The target is a DUF3617 family protein from Alphaproteobacteria.

Target sequence: MRILPPFALLSAALAWPAVSQAPGPLGAVERGQWELRSGDSPAGTVCLGDPFLLAQPQHGPQACTHEVISSDAHSVTVNYVCPGVGRGRTVLRVETPRLVQIDSQGLHNGTPFALRAQARKIGAC

Starting nanobody, numbered sequentially along its chain: QVQLVESGGGLVQAGDSLRLSCAASGLTSNIDLMGWFRQAPGREREFVASITASGSTFYGTDSVKGRFAISRDNAKNTMYLQMNSLKPEDTAVYYCAALVSFGYGGLEFYWGQGTQVTVSS

Structure prediction before any mutation:
């Protein structure tokens, strides 16, 4: 008495998530454990799955929406909104798949911020 | 766009006061907030103070709270930072910033070129 769903007929011809949906250089950013630095000082680590998480360093890993405003060969500009907490505009410069420069500005709980950070992959999560 | 011009910086002695001005021009009707940031040599840019169009104020660190006062003249599109009891640690380039909101939740900061404040001991 096992009923197989009709979806068992789906084959390897399924369209995988297209790499072209990742904006420009952001699609090359590796998953894993990343360290954020402000100047020469460590500023924390994050287990990075969704590269858009690098767009919101002031707001951390909370759920926010992201919109790409522009992209070129090496950088992506992202607007993000964290409902009830704040919002920002971040330039991500992807120097390598393991090294991203972050320039982020916006509002956190009504207080303006402007920060620069470097994110570097340091290993696996 | 928005253009910002700072003035009022200079060289002073510890304990002195200075008043910085930031005049905004261009598409100024969209400015939601104006503020001051500062950057000392070898350090990251630091938030100092901000004021909204409605007059609400925020201050960055305890070291400036009570010594600095931000104000805004909306008719002149000009923001001021009164800096009292200056300390050598206040030495920095002071940048005026204006925050403009767009539809769909977007934000953009416009920055002045900065004005040097030097406080000698």
């Amino acid at each position: 008495m096992r009923i197989l769903p009709p979806f068992a007929l789906l084959s390897a011809a399924l369209a995988w998530p297209a790499v072209s949906q990742a904006p420009g250089p952001l699609g090359a950013v590796e998953r894993g454990q990343w360290e954020l630095r402000s100047g020469d000082s460590p500023a924390g680590t994050v287990c990075l799955g969704d590269p858009f998480l690098l767009a919101q360093p002031q707001h951390g890993p909370q759920a926010c929406t992201h919109e790409v405003i522009s992209s070129d060969a090496h950088s992506v500009t992202v607007n993000y909104v964290c409902p009830g907490v704040g919002r920002g505009r971040t330039v991500l410069r992807v120097e390598t798949p393991r090294l991203v420069q972050i320039d982020s500005q916006g509002l956190h709980n009504g207080t303006p911020f402007a920060l620069r950070a470097q994110a570097r992959k340091i290993g696996a999560c | 766009q928005v253009q910002l011009v700072e003035s009022g910086g200079g060289l002073v002695q510890a304990g002195d006061s200075l008043r910085l001005s930031c005049a905004a021009s261009g598409l100024t009707s969209n400015i939601d907030l104006m503020g001051w940031f500062r950057q000392a040599p070898g350090r990251e840019r630091e938030f100092v103070a901000s004021i909204t169009a409605s007059g609400s104020t925020f201050y960055g660190t305890d070291s400036v709270k009570g010594r600095f006062a931000i104000s805004r003249d909306n008719a002149k599109n000009t923001m001021y930072l009164q800096m009292n009891s200056l300390k050598p640690e206040d030495t920095a380039v002071y940048y005026c910033a204006a925050l403009v909101s767009f539809g769909y939740g977007g934000l953009e900061f416009y920055w002045g070129q900065g004005t040097q404040v030097t406080v000698s001991s």

All structures and outcomes described here were computed from models of the binding interface, not measured.

## Variant 1: S101W, F102Y, G105D, F109R

Replacing four CDR3 residues with S101W, F102Y, G105D and F109R gave a poorer predicted binder than the starting design, which served as the baseline. Originally, the binder's S101 hydrogen-bonded to target R87 and its F109 rested against target Q105. F102 only grazed target R89, as G105 did target V81 and R87. The variant could not be placed reliably on the target, so its contacts were unknown. Losing both a hydrogen-bonding hydroxyl and a packing ring may have contributed.

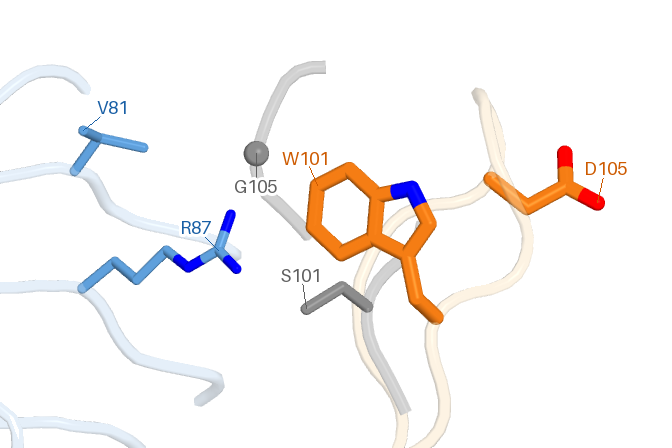
S101W and G105D near target V81 and R87, with the variant overlaid on the earlier pose; old side chains are gray, new ones orange and target residues blue. Only one of the repeated predictions is pictured each time, with dashes for its possible hydrogen bonds; the text goes by what most predictions agree on, which may be fewer bonds.

## Variant 2: F58W, L99A

The pairing of F58W in CDR2 with L99A in CDR3 was expected to hurt binding. In the baseline, F58 lay against target G110 and L99 against target L107. No dependable pose emerged for the variant. Tryptophan needs more room and alanine offers less nonpolar surface, so either could have spoiled the fit. The starting design was kept.

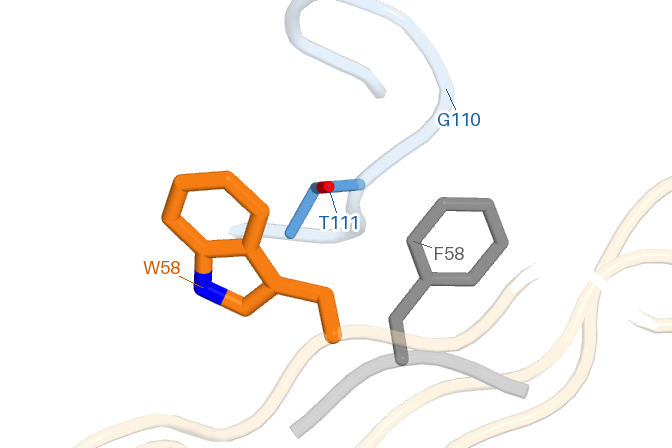
F58W beside target G110 and T111.

## Variant 3: V100D, S101D

Two neighboring CDR3 replacements, V100D and S101D, were predicted to boost binding. The hydrogen bond from binder S101 to target R87 became a salt bridge from D101, whose negative carboxylate complemented the positive arginine. Position 100 had no lasting target contact with either residue. The salt bridge was thus the likelier explanation, although it was not tested alone. Both aspartates entered the baseline.

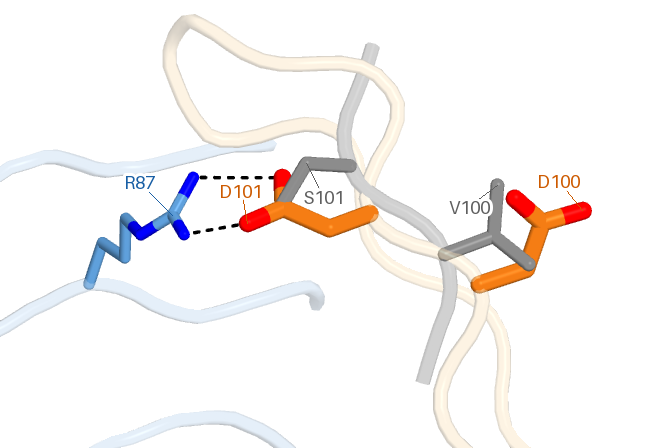
S101D and V100D with target R87.

## Variant 4: F58R, G105R

With F58R in CDR2 and G105R in CDR3, the nanobody became a much better predicted binder. F58 had only brushed target G110 and T111 in the baseline. R58 packed against both, and hydrogen-bonded to T111 and to the backbone of target N109 and G110. Arginine suits such a loop because its long stem can lie along the surface while its tip donates hydrogen bonds to exposed oxygens.

Binder G105 had made glancing contact with target N79 and R89, whereas R105 hydrogen-bonded to N79 through its own backbone. The richer contacts at position 58 suggested that it supplied more of the gain. Both arginines were carried forward.

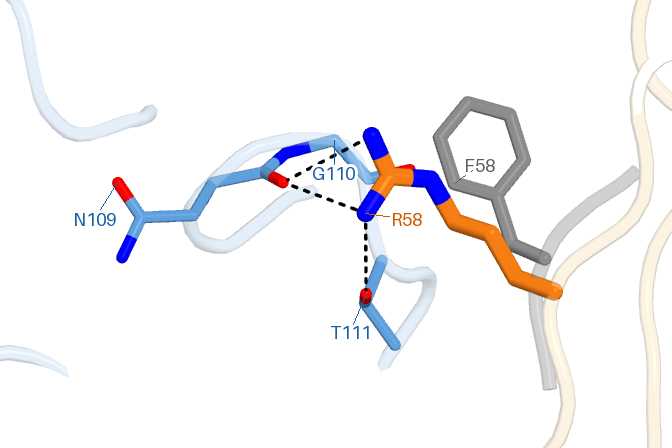
F58R with target N109, G110 and T111.

## Variant 5: S50D, L99P, L107Y, F109I

Combining S50D in CDR2 with L99P, L107Y and F109I in CDR3 was predicted to diminish binding sharply. Binder S50 had sat against target P112, and L99 against target L107. The binder's own L107 had covered target R87, G106 and L107, while F109 covered target Q105, G106 and P112. The modelled pose became too uncertain to interpret. A charge beside nonpolar P112, a backbone-restricting proline and reshaped packing residues were all plausible liabilities. The baseline stood.

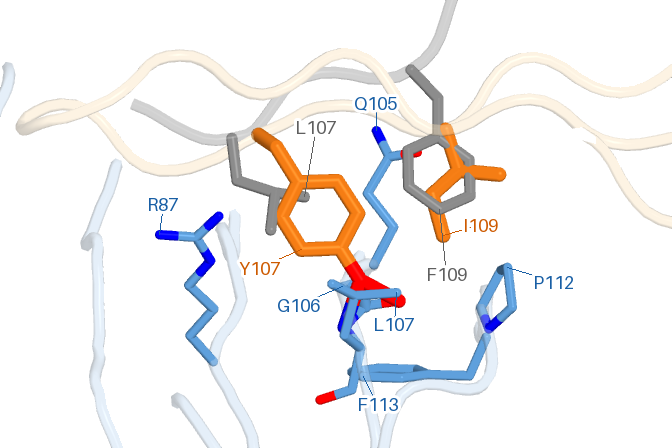
L107Y and F109I among target R87, Q105, G106, L107, P112 and F113.

## Variant 6: L33N, R58T, D101E, F109W

The variant carrying L33N, R58T, D101E and F109W was far inferior by the score and was dropped. In CDR1, L33 had packed against target P112, but polar N33 only skimmed it. T58 touched target T111 without any of the arginine's hydrogen bonds. W109 retained target Q105 and G106 but lost P112, and binder L107 slipped off target G106.

E101 preserved the salt bridge to target R87 and also packed against it. Keeping that charge pair apparently could not offset the thinner contacts from target N109 to P112.

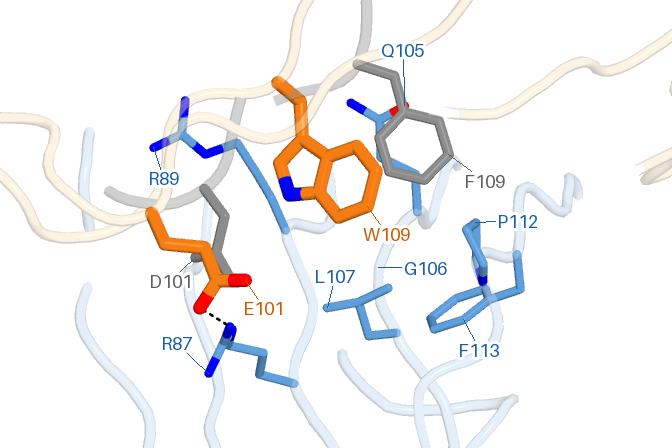
F109W and D101E with target R87, R89, Q105, G106, L107, P112 and F113.

## Variant 7: L33F, L99M, D101G, F109Y

Together, L33F, L99M, D101G and F109Y were expected to hurt binding. F33 kept target P112 and additionally reached target L107, which M99 contacted just as L99 had. However, glycine at 101 gave up the salt bridge to target R87, and Y109 held target Q105 and G106 but no longer P112. These losses probably outweighed the added packing, and the baseline was retained.

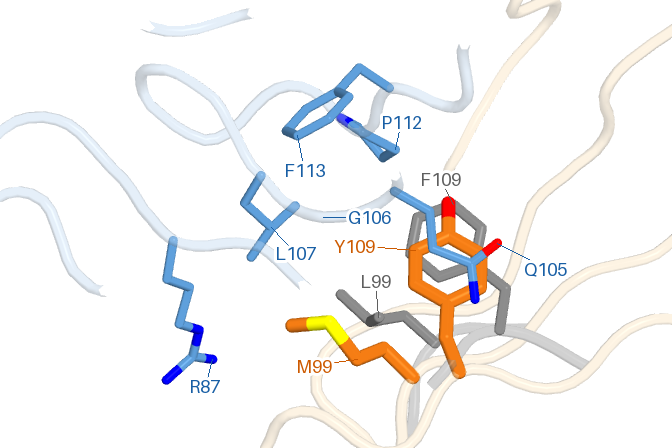
F109Y and L99M near target R87, Q105, G106, L107, P112 and F113.

## Variant 8: A53R, L99I, F102D, E108Y

A53R in CDR2, joined by L99I, F102D and E108Y in CDR3, produced a better predicted binder. Binder E108 had formed a salt bridge with target R89, and Y108 packed against that residue instead. An aromatic face can interact favorably with arginine, at a smaller cost in shed water than a carboxylate pays.

Positions 53 and 102 had no persistent target contacts before or after. I99 lost the contact with target L107, and binder R105 lost its backbone hydrogen bond to target N79. The contacts therefore did not clearly explain the gain. All four replacements joined the baseline.

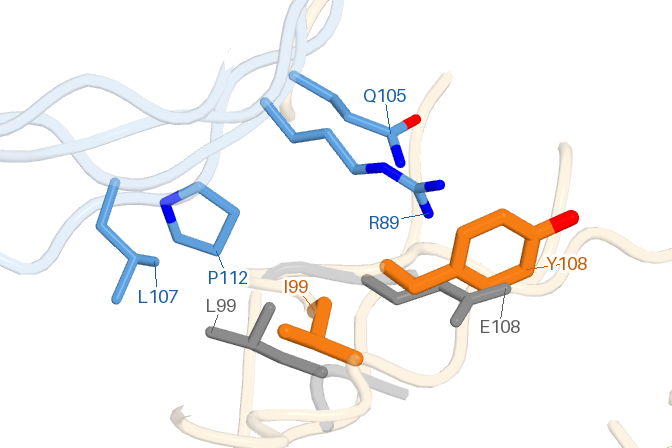
E108Y and L99I with target R89, Q105, L107 and P112.

## Variant 9: D101A, Y108M

Introducing D101A and Y108M left predicted binding essentially unchanged. A101 used its backbone to hydrogen-bond to target R87 in place of the salt bridge, and M108 lay against target R89 as the tyrosine had. Binder R105 regained its bond to target N79, while R58 lost its bond to the backbone of target G110. In this combination, neither the charge at 101 nor the ring at 108 appeared essential. The baseline stayed in place.

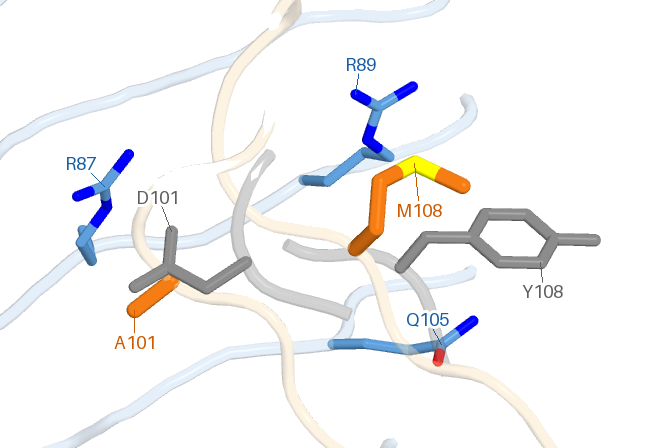
Y108M and D101A beside target R87, R89 and Q105.

## Variant 10: R58I, D101N, G106Y, L107S

The set R58I, D101N, G106Y and L107S proved inferior by the score. I58 packed against target T111 but could not reproduce the arginine's hydrogen bonds to the loop. N101 replaced the salt bridge to target R87 with a hydrogen bond, and Y106 made only fleeting contacts around target N79, R87 and R89.

S107 hydrogen-bonded to target R87 and touched G88, abandoning leucine's packing across target R87, G106 and L107. The new polar contacts, including binder R105's restored bond to target N79, seemed insufficient compensation. Nothing was carried forward.

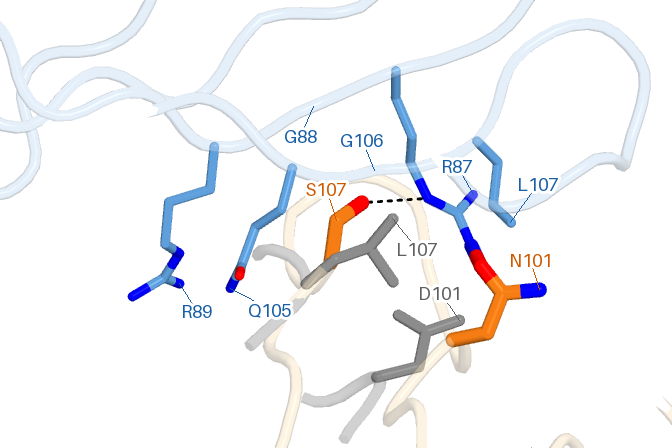
L107S and D101N with target R87, G88, R89, Q105, G106 and L107.

## Variant 11: R58F, Y104L, G106A, L107Y

A much poorer predicted binder resulted from R58F, Y104L, G106A and L107Y, and it was set aside. Restoring phenylalanine at 58 reduced the arginine's bonding and packing to a light touch on target G110 and T111. Binder positions 104 and 106 remained marginal, and Y107 contacted the same target residues as leucine had. Framework E44 also lost a hydrogen bond to the backbone of target G39. Position 58 was the leading suspect, consistent with variant 4.

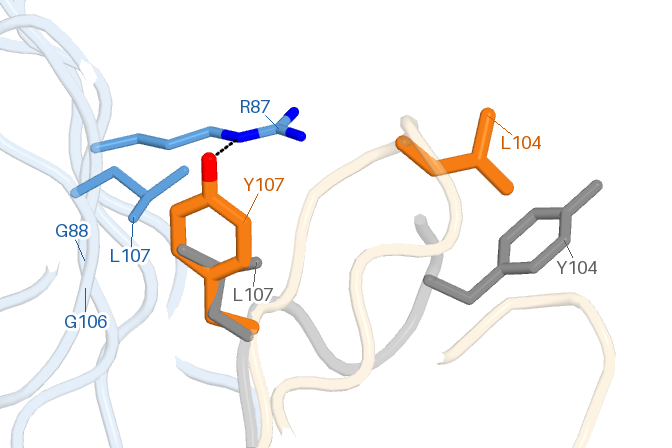
L107Y and Y104L near target R87, G88, G106 and L107.

## Variant 12: L107S, F109P

The CDR3 replacements L107S and F109P were expected to hurt binding greatly. S107 traded leucine's broad packing for a hydrogen bond between its backbone and that of target R89. P109 kept target Q105 but lost G106 and P112. Elsewhere, binder D101 reached target L107, W111 met target Q105, and R105 bonded to target N79. These additions apparently could not stand in for two substantial hydrophobic side chains, so the baseline held.

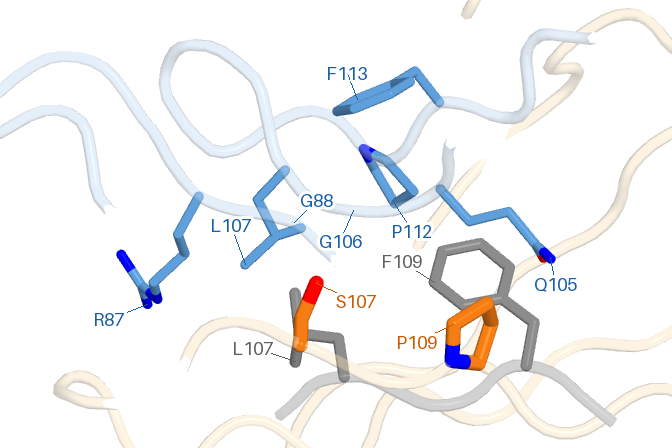
L107S and F109P among target R87, G88, Q105, G106, L107, P112 and F113.

## Variant 13: R105L, F109N

Making R105L and F109N together was predicted to diminish binding severely. Binder R105 had only grazed target I69, N79 and R89, whereas F109 had packed against target Q105, G106 and P112. The variant yielded no trustworthy pose and was discarded. Removing the ring was the more obvious loss, though an effect of R105L could not be excluded.

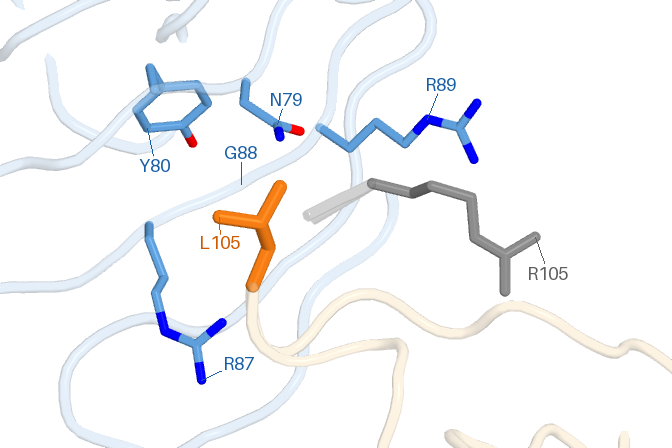
R105L near target N79, Y80, R87, G88 and R89, with the variant overlaid on the earlier pose.

## Variant 14: S50E, L107F

With S50E and L107F, the design was far inferior by the score and was not kept. The model could not settle on a binding arrangement. Small S50 had fitted against target P112, and binder L107 across target R87, G106 and L107. As with aspartate in variant 5, a larger, charged residue at 50 may have been hard to accommodate beside proline, but both variants also put a ring at 107.

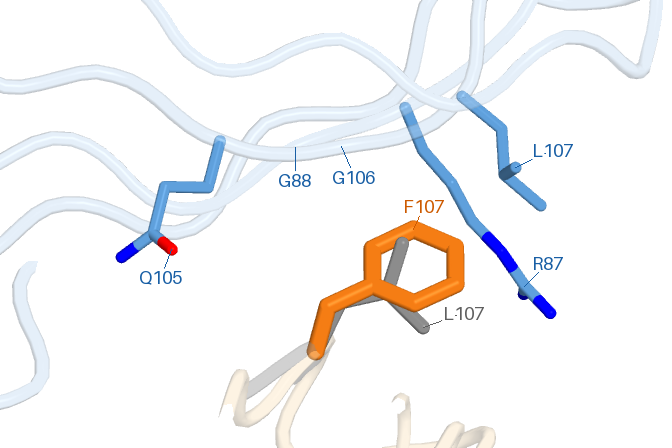
L107F with target R87, G88, Q105, G106 and L107.

## Variant 15: Y108R, F109N

Y108R combined with F109N gave a poorer predicted binder. R108 still packed against target R89, but now brought two positive charges together. N109 touched and hydrogen-bonded to target Q105 while giving up G106 and P112. Repulsion and reduced packing could each explain the decline, which came despite binder R105 recovering its bond to target N79.

The drop was milder than in variant 13, which shared F109N, suggesting that the accompanying replacement mattered too. The baseline remained.

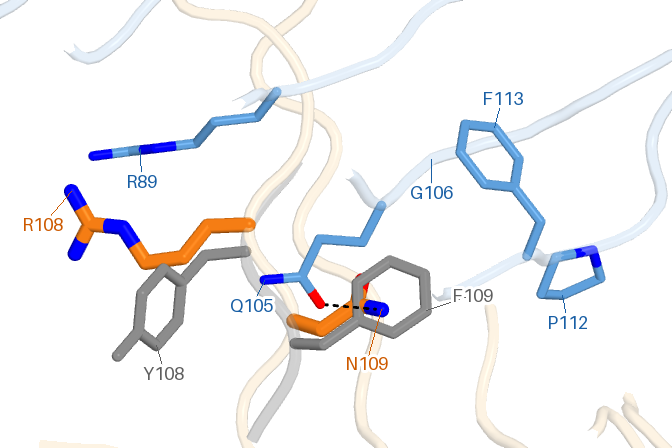
F109N and Y108R beside target R89, Q105, G106, P112 and F113.

## Variant 16: I99S, G106V

The CDR3 pair I99S and G106V was predicted to diminish binding substantially. Position 99 lacked a steady target contact with either residue. V106 packed against target R87 where glycine had only brushed target N79, while binder E44 lost its bond to the backbone of target G39. These contacts hardly accounted for so large a decline. Glycine permits backbone angles that valine resists, and I99 may have supported the loop internally, so a change in CDR3 shape was possible. The baseline was kept.

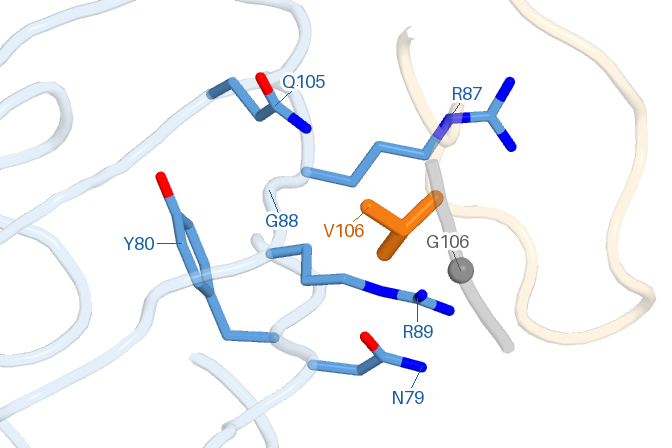
G106V with target N79, Y80, R87, G88, R89 and Q105.

## The resulting design

Variant 8 was the best overall, a much better predicted binder than the starting nanobody, with a confidently modelled interface. It carried A53R, F58R, L99I, V100D, S101D, F102D, G105R and E108Y.

Final sequence: QVQLVESGGGLVQAGDSLRLSCAASGLTSNIDLMGWFRQAPGREREFVASITRSGSTRYGTDSVKGRFAISRDNAKNTMYLQMNSLKPEDTAVYYCAAIDDDGYRGLYFYWGQGTQVTVSS

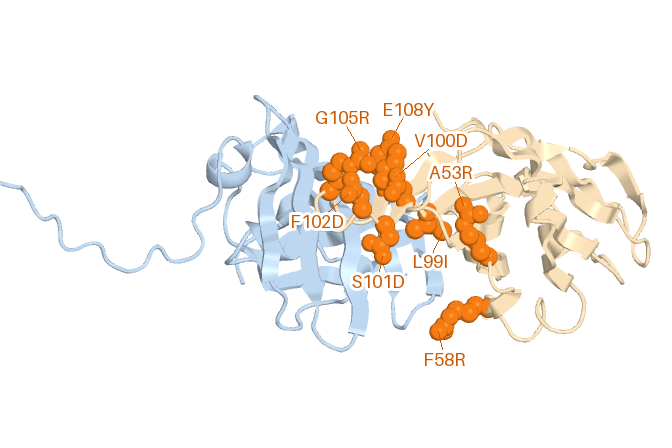
The whole final complex, with the target pale blue, the binder pale orange and side chains that differ from the start shown as orange spheres.

## What this target wants from a binder

The predictions favored a largely nonpolar surface around target T111 to A114, supplied by binder L33, F37, F47, W111 and a small, uncharged S50. In CDR3, they favored leucine at 107 across target R87, G106 and L107, and phenylalanine at 109 across target Q105, G106 and P112. Every variant that replaced either was a poorer predicted binder, though always with other changes present.

Among polar contacts, the predictions favored arginine at binder position 58, bonding to the backbone of target N109 and G110, with framework E44 bonding to target G39. Aspartate at 101 complemented target R87, although alanine was tolerated in one pairing. At 108, tyrosine or methionine packing against target R89 served without a salt bridge.

The predictions argued against acidic residues at binder position 50, a positive charge facing target R89, replacing the binder's G106, and trading the packing at 107 and 109 for isolated hydrogen bonds. Since no replacement was tested alone, each preference remained an inference from combinations.